# Designing a minibinder for a bacterial DUF1330 domain-containing protein

Our target is a bacterial DUF1330 domain-containing protein: MMSGYVIFNIKITNPENYKEYIEKVKPVAEKFGAEYIVRGGEFELIEGNWEHPRTIVIKFPSYEKAQEWYNSEEYKPIKKIRLDNAISNGIIIKGE

Our starting binder, the first reference, is: QKLSEEEKREMAEEILRMLKKALKEYPPSSEVAQELIEIGPEMMREYGGEVYEEFLEYVKKYLS

Here is the predicted structure of the unmutated complex.
């Protein structure tokens, strides 16, 4: 069983608008088997750069499920809310 | 990056207004409200001062 993970590093620019992303994203991601492992929280920069103050880690049943969610029609309008109201870096990564 | 102290305060005040407006739409026990409460300090940390303390005071009343 090979899990997939989505990691976001986010700087929210408009929290009033971003609240809709917070409200809508979890139910949709859960349809694809998502489990939120980290939703913000304190961290220590141990080396390199970690540019933005908020980190999200989401576990999916597989790398392919993470891809399906990210590219889904259901997520598309929700994704736009985040992209319009935050600056983010994101990756999809294979687990072991 | 090169913001005056006045510009920093104005940004922090606008962020505070946006957070208060957003929080009024949710019950305190909701996941959305809990996440917004965590986001506030993250956004205001570099501005500090009265605005940050005002947010913390608002949260105390909101949760009570």
């Amino acid at each position: 069983m090979m899990s997939g993970y989505v990691i976001f590093n986010i700087k929210i620019t408009n929290p009033e608008n971003y609240k809709e992303y917070i409200e809508k994203v979890k139910p949709v991601a859960e349809k694809f088997g998502a489990e939120y492992i980290v939703r913000g929280g304190e961290f220590e920069l141990i080396e390199g750069n970690w540019e933005h103050p908020r980190t999200i880690v989401i576990k999916f049943p597989s790398y392919e499920k993470a891809q399906e969610w990210y590219n889904s029609e259901e997520y598309k309008p929700i994704k736009k809310i985040r992209l319009d109201n935050a600056i983010s870096n994101g990756i999809i990564i294979k687990g072991e | 990056q090169k913001l005056s102290e006045e510009e920093k305060r104005e940004m922090a005040e606008e962020i505070l207004r946006m957070l208060k407006k957003a929080l009024k739409e949710y019950p305190p026990s909701s996941e959305v409200a809990q996440e917004l409460i965590e986001i506030g300090p993250e956004m205001m940390r570099e501005y500090g001062g009265e605005v940050y303390e005002e947010f913390l005071e608002y949260v105390k009343k909101y949760l009570s």

Every structure and binding effect here is inferred by computation, not observed.

## The first helix and its loop

We begin with K21->R, at a binder lysine that forms a salt bridge with target E16. Computed binding goes up, and this variant becomes the reference. Arginine makes the same contacts; perhaps its broad charged tip pairs more comfortably with the carboxylate.

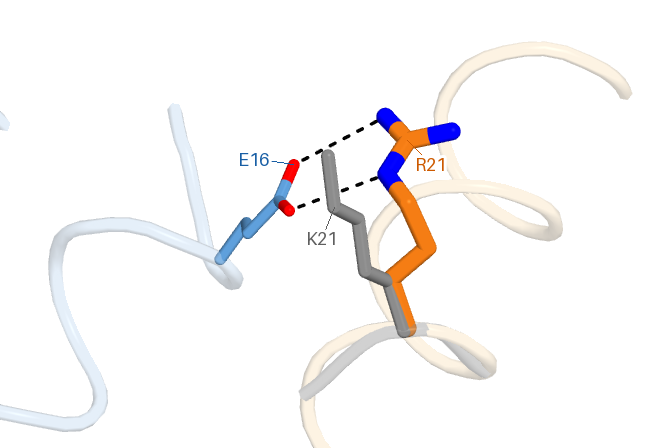
K21->R beside target E16, with the old side chain gray, the new one orange and the target blue. These views use one predicted model apiece and draw its polar contacts as dashes; the discussion ignores those that don't recur across predictions.

Next comes Y26->A. This loop tyrosine rests against target K19 and hydrogen-bonds to target E23. The variant scores far below the reference, with no reliable bound structure. Alanine is probably too short to engage either partner.

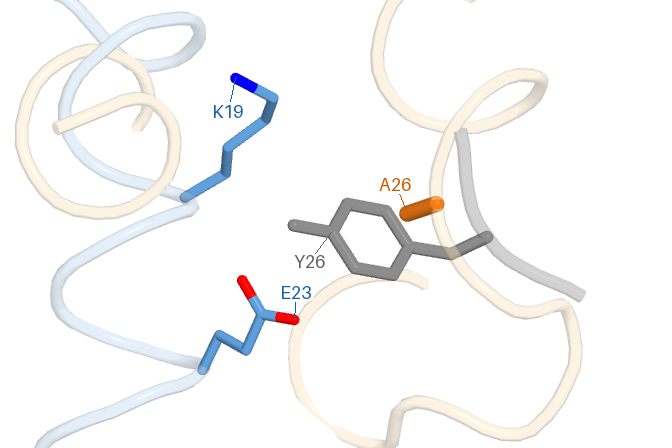
Y26->A overlaid on the reference pose, near target K19 and E23.

Now take M18->Q + Y26->E + M43->Q. Besides that tyrosine, we replace methionines that touch target N14, P15 and E16, and target I12 and P15, respectively. Computed binding goes down sharply, and the binder's placement becomes uncertain. Losing so much nonpolar surface together may be responsible, but we cannot single out one substitution.

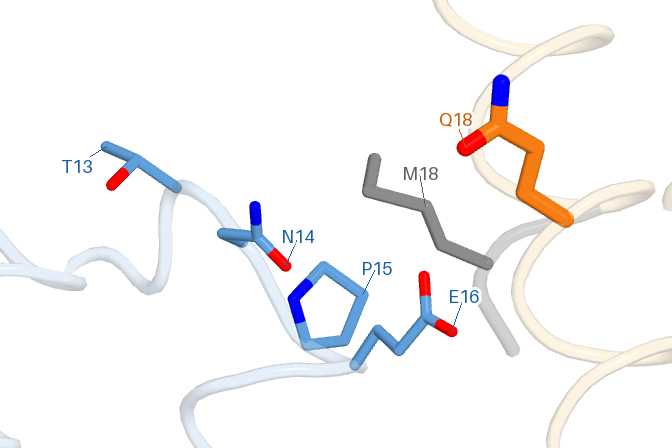
M18->Q overlaid on the reference pose, beside target T13, N14, P15 and E16.

## The helices around target I12, P15 and R54

P41->I replaces a second-helix proline that has no lasting contact with the target. It comes out ahead in the prediction, and we keep it. The isoleucine makes no lasting contact either, but binder I39 now reaches target Y18. Proline disrupts helical hydrogen bonding, so removing it may let the helix sit better.

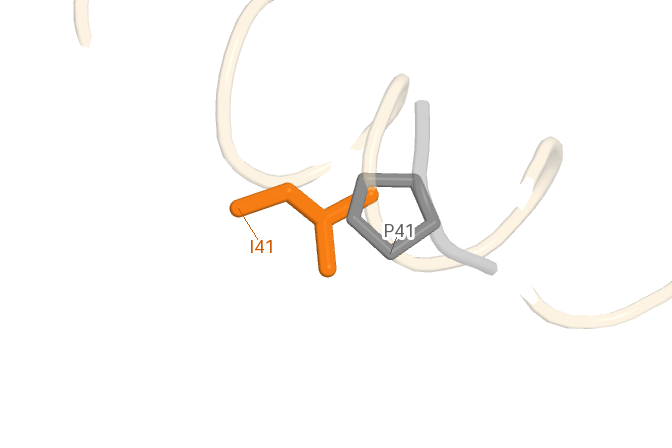
P41->I, with no target residue close enough to draw.

What about I15->Y, where the binder's isoleucine only grazes target P15? It falls far behind in the prediction, without a dependable pose. The larger ring may be hard to accommodate in this particular sequence, though we have no contacts to explain why.

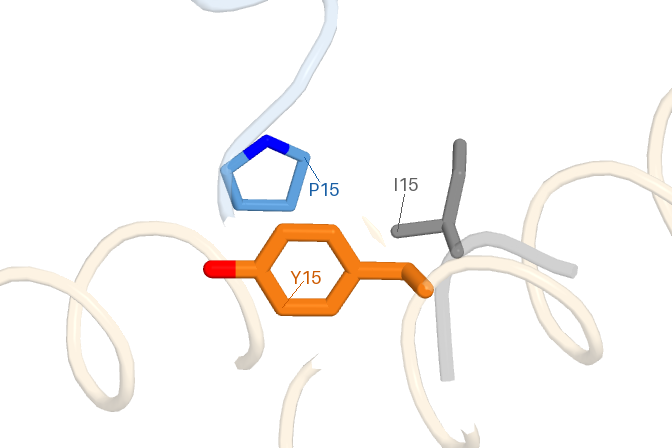
I15->Y overlaid on the reference pose, next to target P15.

Consider L19->M + E38->H + I39->E. Binder L19 touches target P15, binder E38 pairs with target R54, and binder I39 nestles among target I12, Y18, I22 and R54. This scores far below the reference, and no convincing complex emerges. A charge in the largely nonpolar niche of binder I39 is a plausible cause, though it is not tested alone.

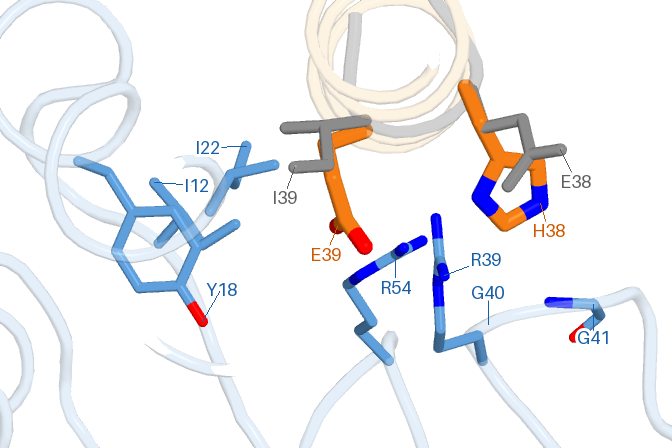
I39->E + E38->H overlaid on the reference pose, with target I12, Y18, I22 and R54.

Then we have E38->Q + M43->Q + E57->K. Binder E38 has its salt bridge to target R54, binder M43 lies against target I12 and P15, and binder E57 has no regular partner. Computed binding goes up, and all three enter the reference.

Binder Q38 touches target G40 and hydrogen-bonds to target R54. Binder Q43 bonds to the backbone of target I12 and meets target K11 and P53. Nearby, binder I15 settles against target P15, and binder E42 bonds to the backbone of target G41. Glutamine's amide may suit this exposed backbone, but the credit belongs to the set.

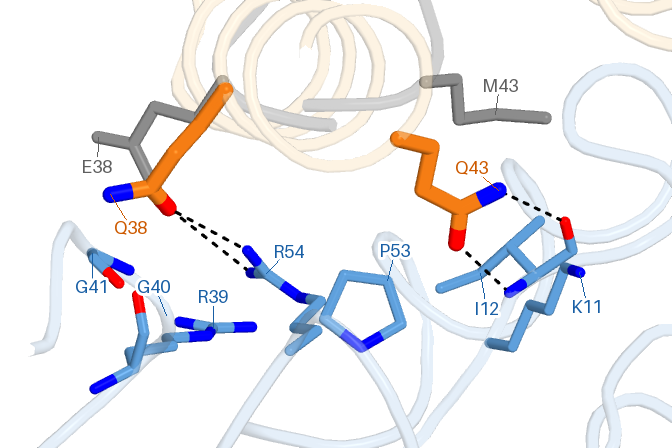
M43->Q + E38->Q among target K11, I12, G40, P53 and R54.

R45->N replaces a binder arginine that just brushes the target's E42. The prediction is about level, so the reference stands. Asparagine has no steady partner. Binder E46 gains a salt bridge to target K11 while binder Q38 loses its hydrogen bond to target R54, changes that may cancel.

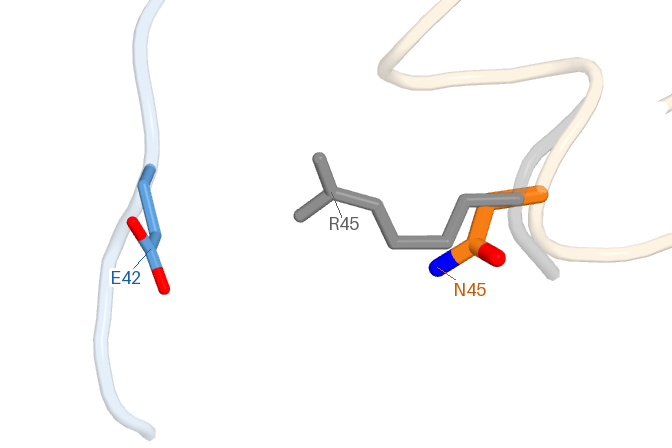
R45->N near target E42.

In E13->D + I15->Y, binder E13 has no persistent target contact, while binder I15 now leans on target P15. The pair scores above the reference and replaces it. Binder D13 stays out of contact, but binder Y15 covers target I12, T13 and P15 and hydrogen-bonds to that I12's backbone.

Remember that this tyrosine fared very poorly before. The intervening substitutions, perhaps M43->Q at the same patch, may make room for it, or D13 may contribute. We cannot separate these possibilities.

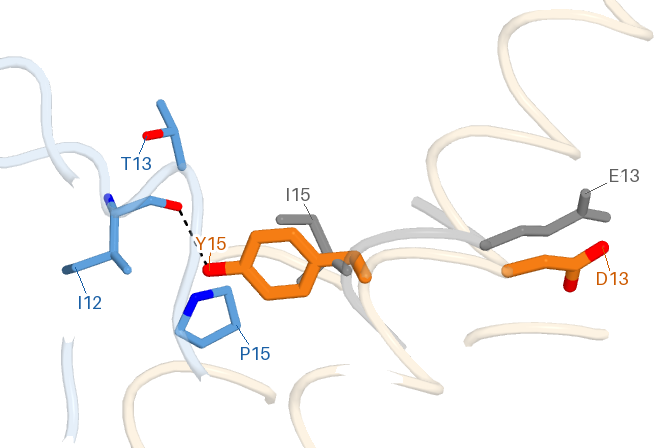
I15->Y + E13->D, with target I12, T13 and P15.

## The periphery and the face toward target K19 and I22

L3->M alters a residue near the binder's N-terminus with no sustained target contact. Computed binding is essentially unchanged, and we retain leucine. Methionine finds no partner either, which probably explains the indifference.

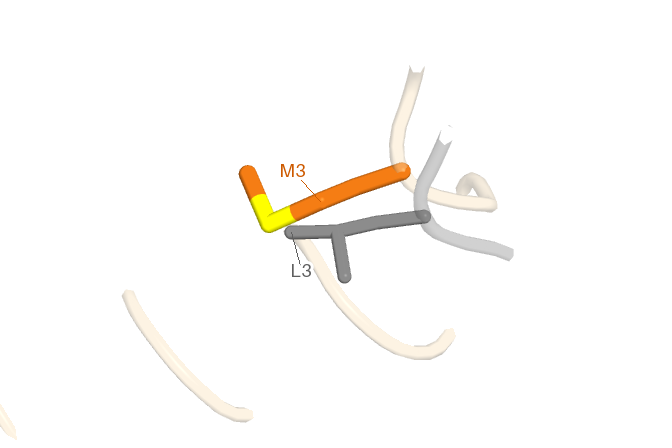
L3->M, with no target residue within drawing range.

With Y26->K + Y52->Q, we replace the loop tyrosine lying against target K19 and E23, plus a third-helix tyrosine without stable target contacts. The variant comes out far behind in the prediction and cannot be placed reliably. Lysine might repel target K19, or losing binder Y52 might disturb the fold.

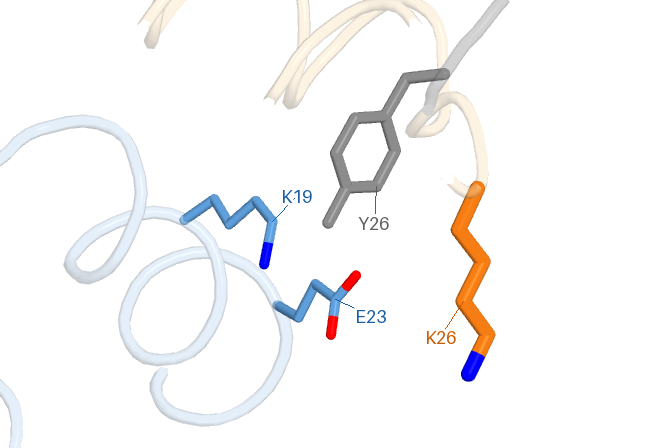
Y26->K overlaid on the reference pose, near target K19 and E23.

Next is L36->W + Q38->Y. Binder L36 fits against target K19 and I22, while binder Q38 engages target G40 and R54. Computed binding drops steeply, leaving no trustworthy pose. Either ring could crowd this close-fitting face.

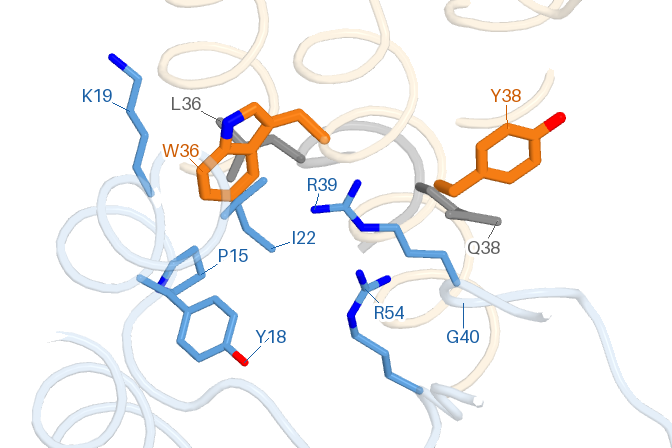
L36->W + Q38->Y, with target K19, I22, G40 and R54.

Now we try Y26->E alone, again giving up tyrosine's contacts with target K19 and E23. It scores about even with the reference, which we keep. Glutamate forms a salt bridge with target K19 but sits near the like-charged target E23. Binder A22 and V32 gain contacts, while binder Y15 and M18 lose some, so the changes plausibly balance. This suggests that Y26->E does not by itself explain the earlier triple substitution's result.

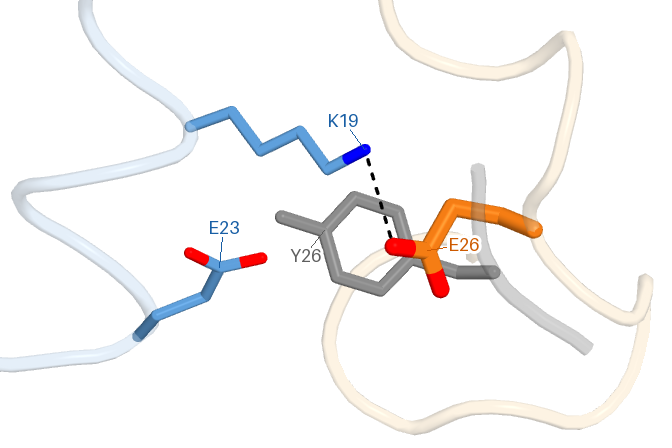
Y26->E beside target K19 and E23.

E35->W + Q38->K changes two binder partners of target R54; binder E35 also pairs with target R39 and touches target I22. The variant scores far below the reference, with its docking unresolved. Removing an acid and adding a positive charge beside two arginines is probably unfavorable, and tryptophan's bulk may matter too.

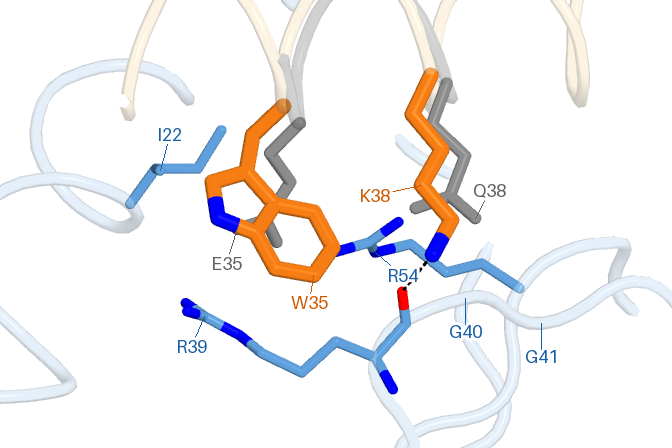
E35->W + Q38->K near target I22, R39, G40 and R54.

L36->Y changes only the leucine against target K19 and I22. Computed binding goes down a long way. Yet tyrosine keeps those contacts and adds hydrogen bonds to the backbone of target P15 and K19. Meanwhile, binder I39 shifts from target Y18 to I22, and binder Q38 loses its bond to target R54. The ring seems to displace its neighbors, so new hydrogen bonds need not mean a better fit.

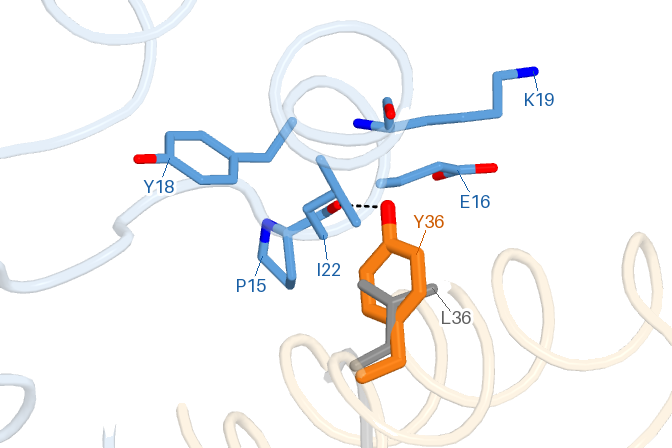
L36->Y among target P15, Y18, K19 and I22.

## The contacts from target I12 to E16

Take R21->E + I39->Y + E42->Y. Binder R21 pairs with target E16, binder I39 touches target I12, Y18 and R54, and binder E42 engages target G41 and R54. This lands far behind in the prediction.

Binder E21 loses contact and binder Y42 merely skims target P53, so both positions give up their salt bridges. Binder Y39 bonds to the backbone of target I12, but binder Y15 loses that same bond. These losses likely outweigh a new salt bridge between binder R45 and target E42.

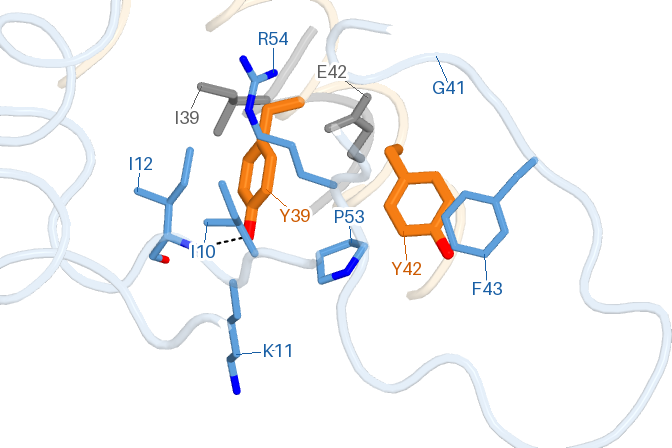
I39->Y + E42->Y, with target I12, G41, P53 and R54.

M18->Y replaces the methionine lying across target N14, P15 and E16. It scores far below the reference, with no credible bound arrangement. A rigid ring presumably cannot follow this surface as flexible methionine does.

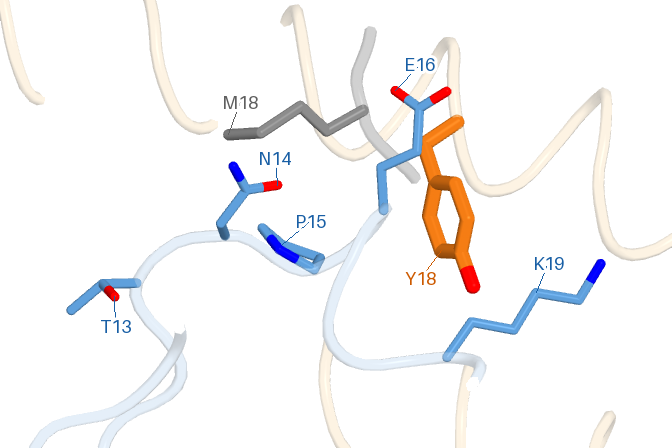
M18->Y beside target N14, P15 and E16.

## The whole interface

The best design carries E13->D + I15->Y + K21->R + E38->Q + P41->I + M43->Q + E57->K and comes out far ahead of the start in the prediction, with a confidently modelled interface: QKLSEEEKREMADEYLRMLKRALKEYPPSSEVAQELIQIGIEQMREYGGEVYEEFLKYVKKYLS

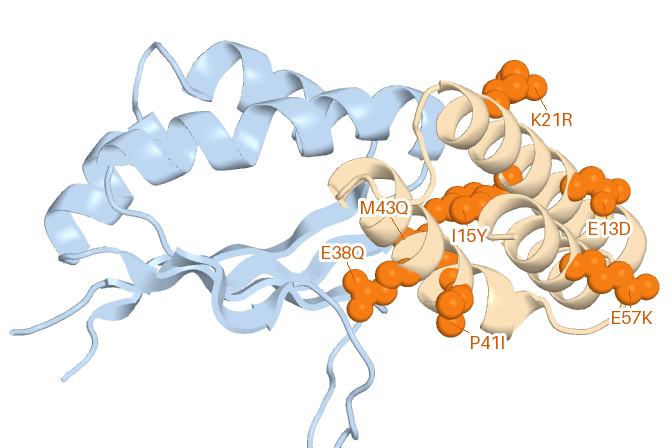
The final complex, with the target pale blue, the binder pale orange and substituted side chains as orange spheres.

So what does this target want? Around target P15, the predictions favor nonpolar cover from binder M18 and L19, with arginine at binder position 21 facing target E16. Binder Y15 and Q43 hydrogen-bond to the backbone of target I12, although each is favored only in combination. Binder position 26 appears to need a side chain that engages target K19, as tyrosine or glutamate does.

On the binder's second helix, the favored pattern is aliphatic L36 and I39, acidic E35 and E42 toward the target's arginines, glutamine at 38, and isoleucine rather than proline at 41.

The predictions argue against alanine at binder position 26 and tyrosine at 18 or 36. Less directly, the combined substitutions caution against burying a charge at 39 or giving up the salt bridges made by binder positions 21, 35 and 42.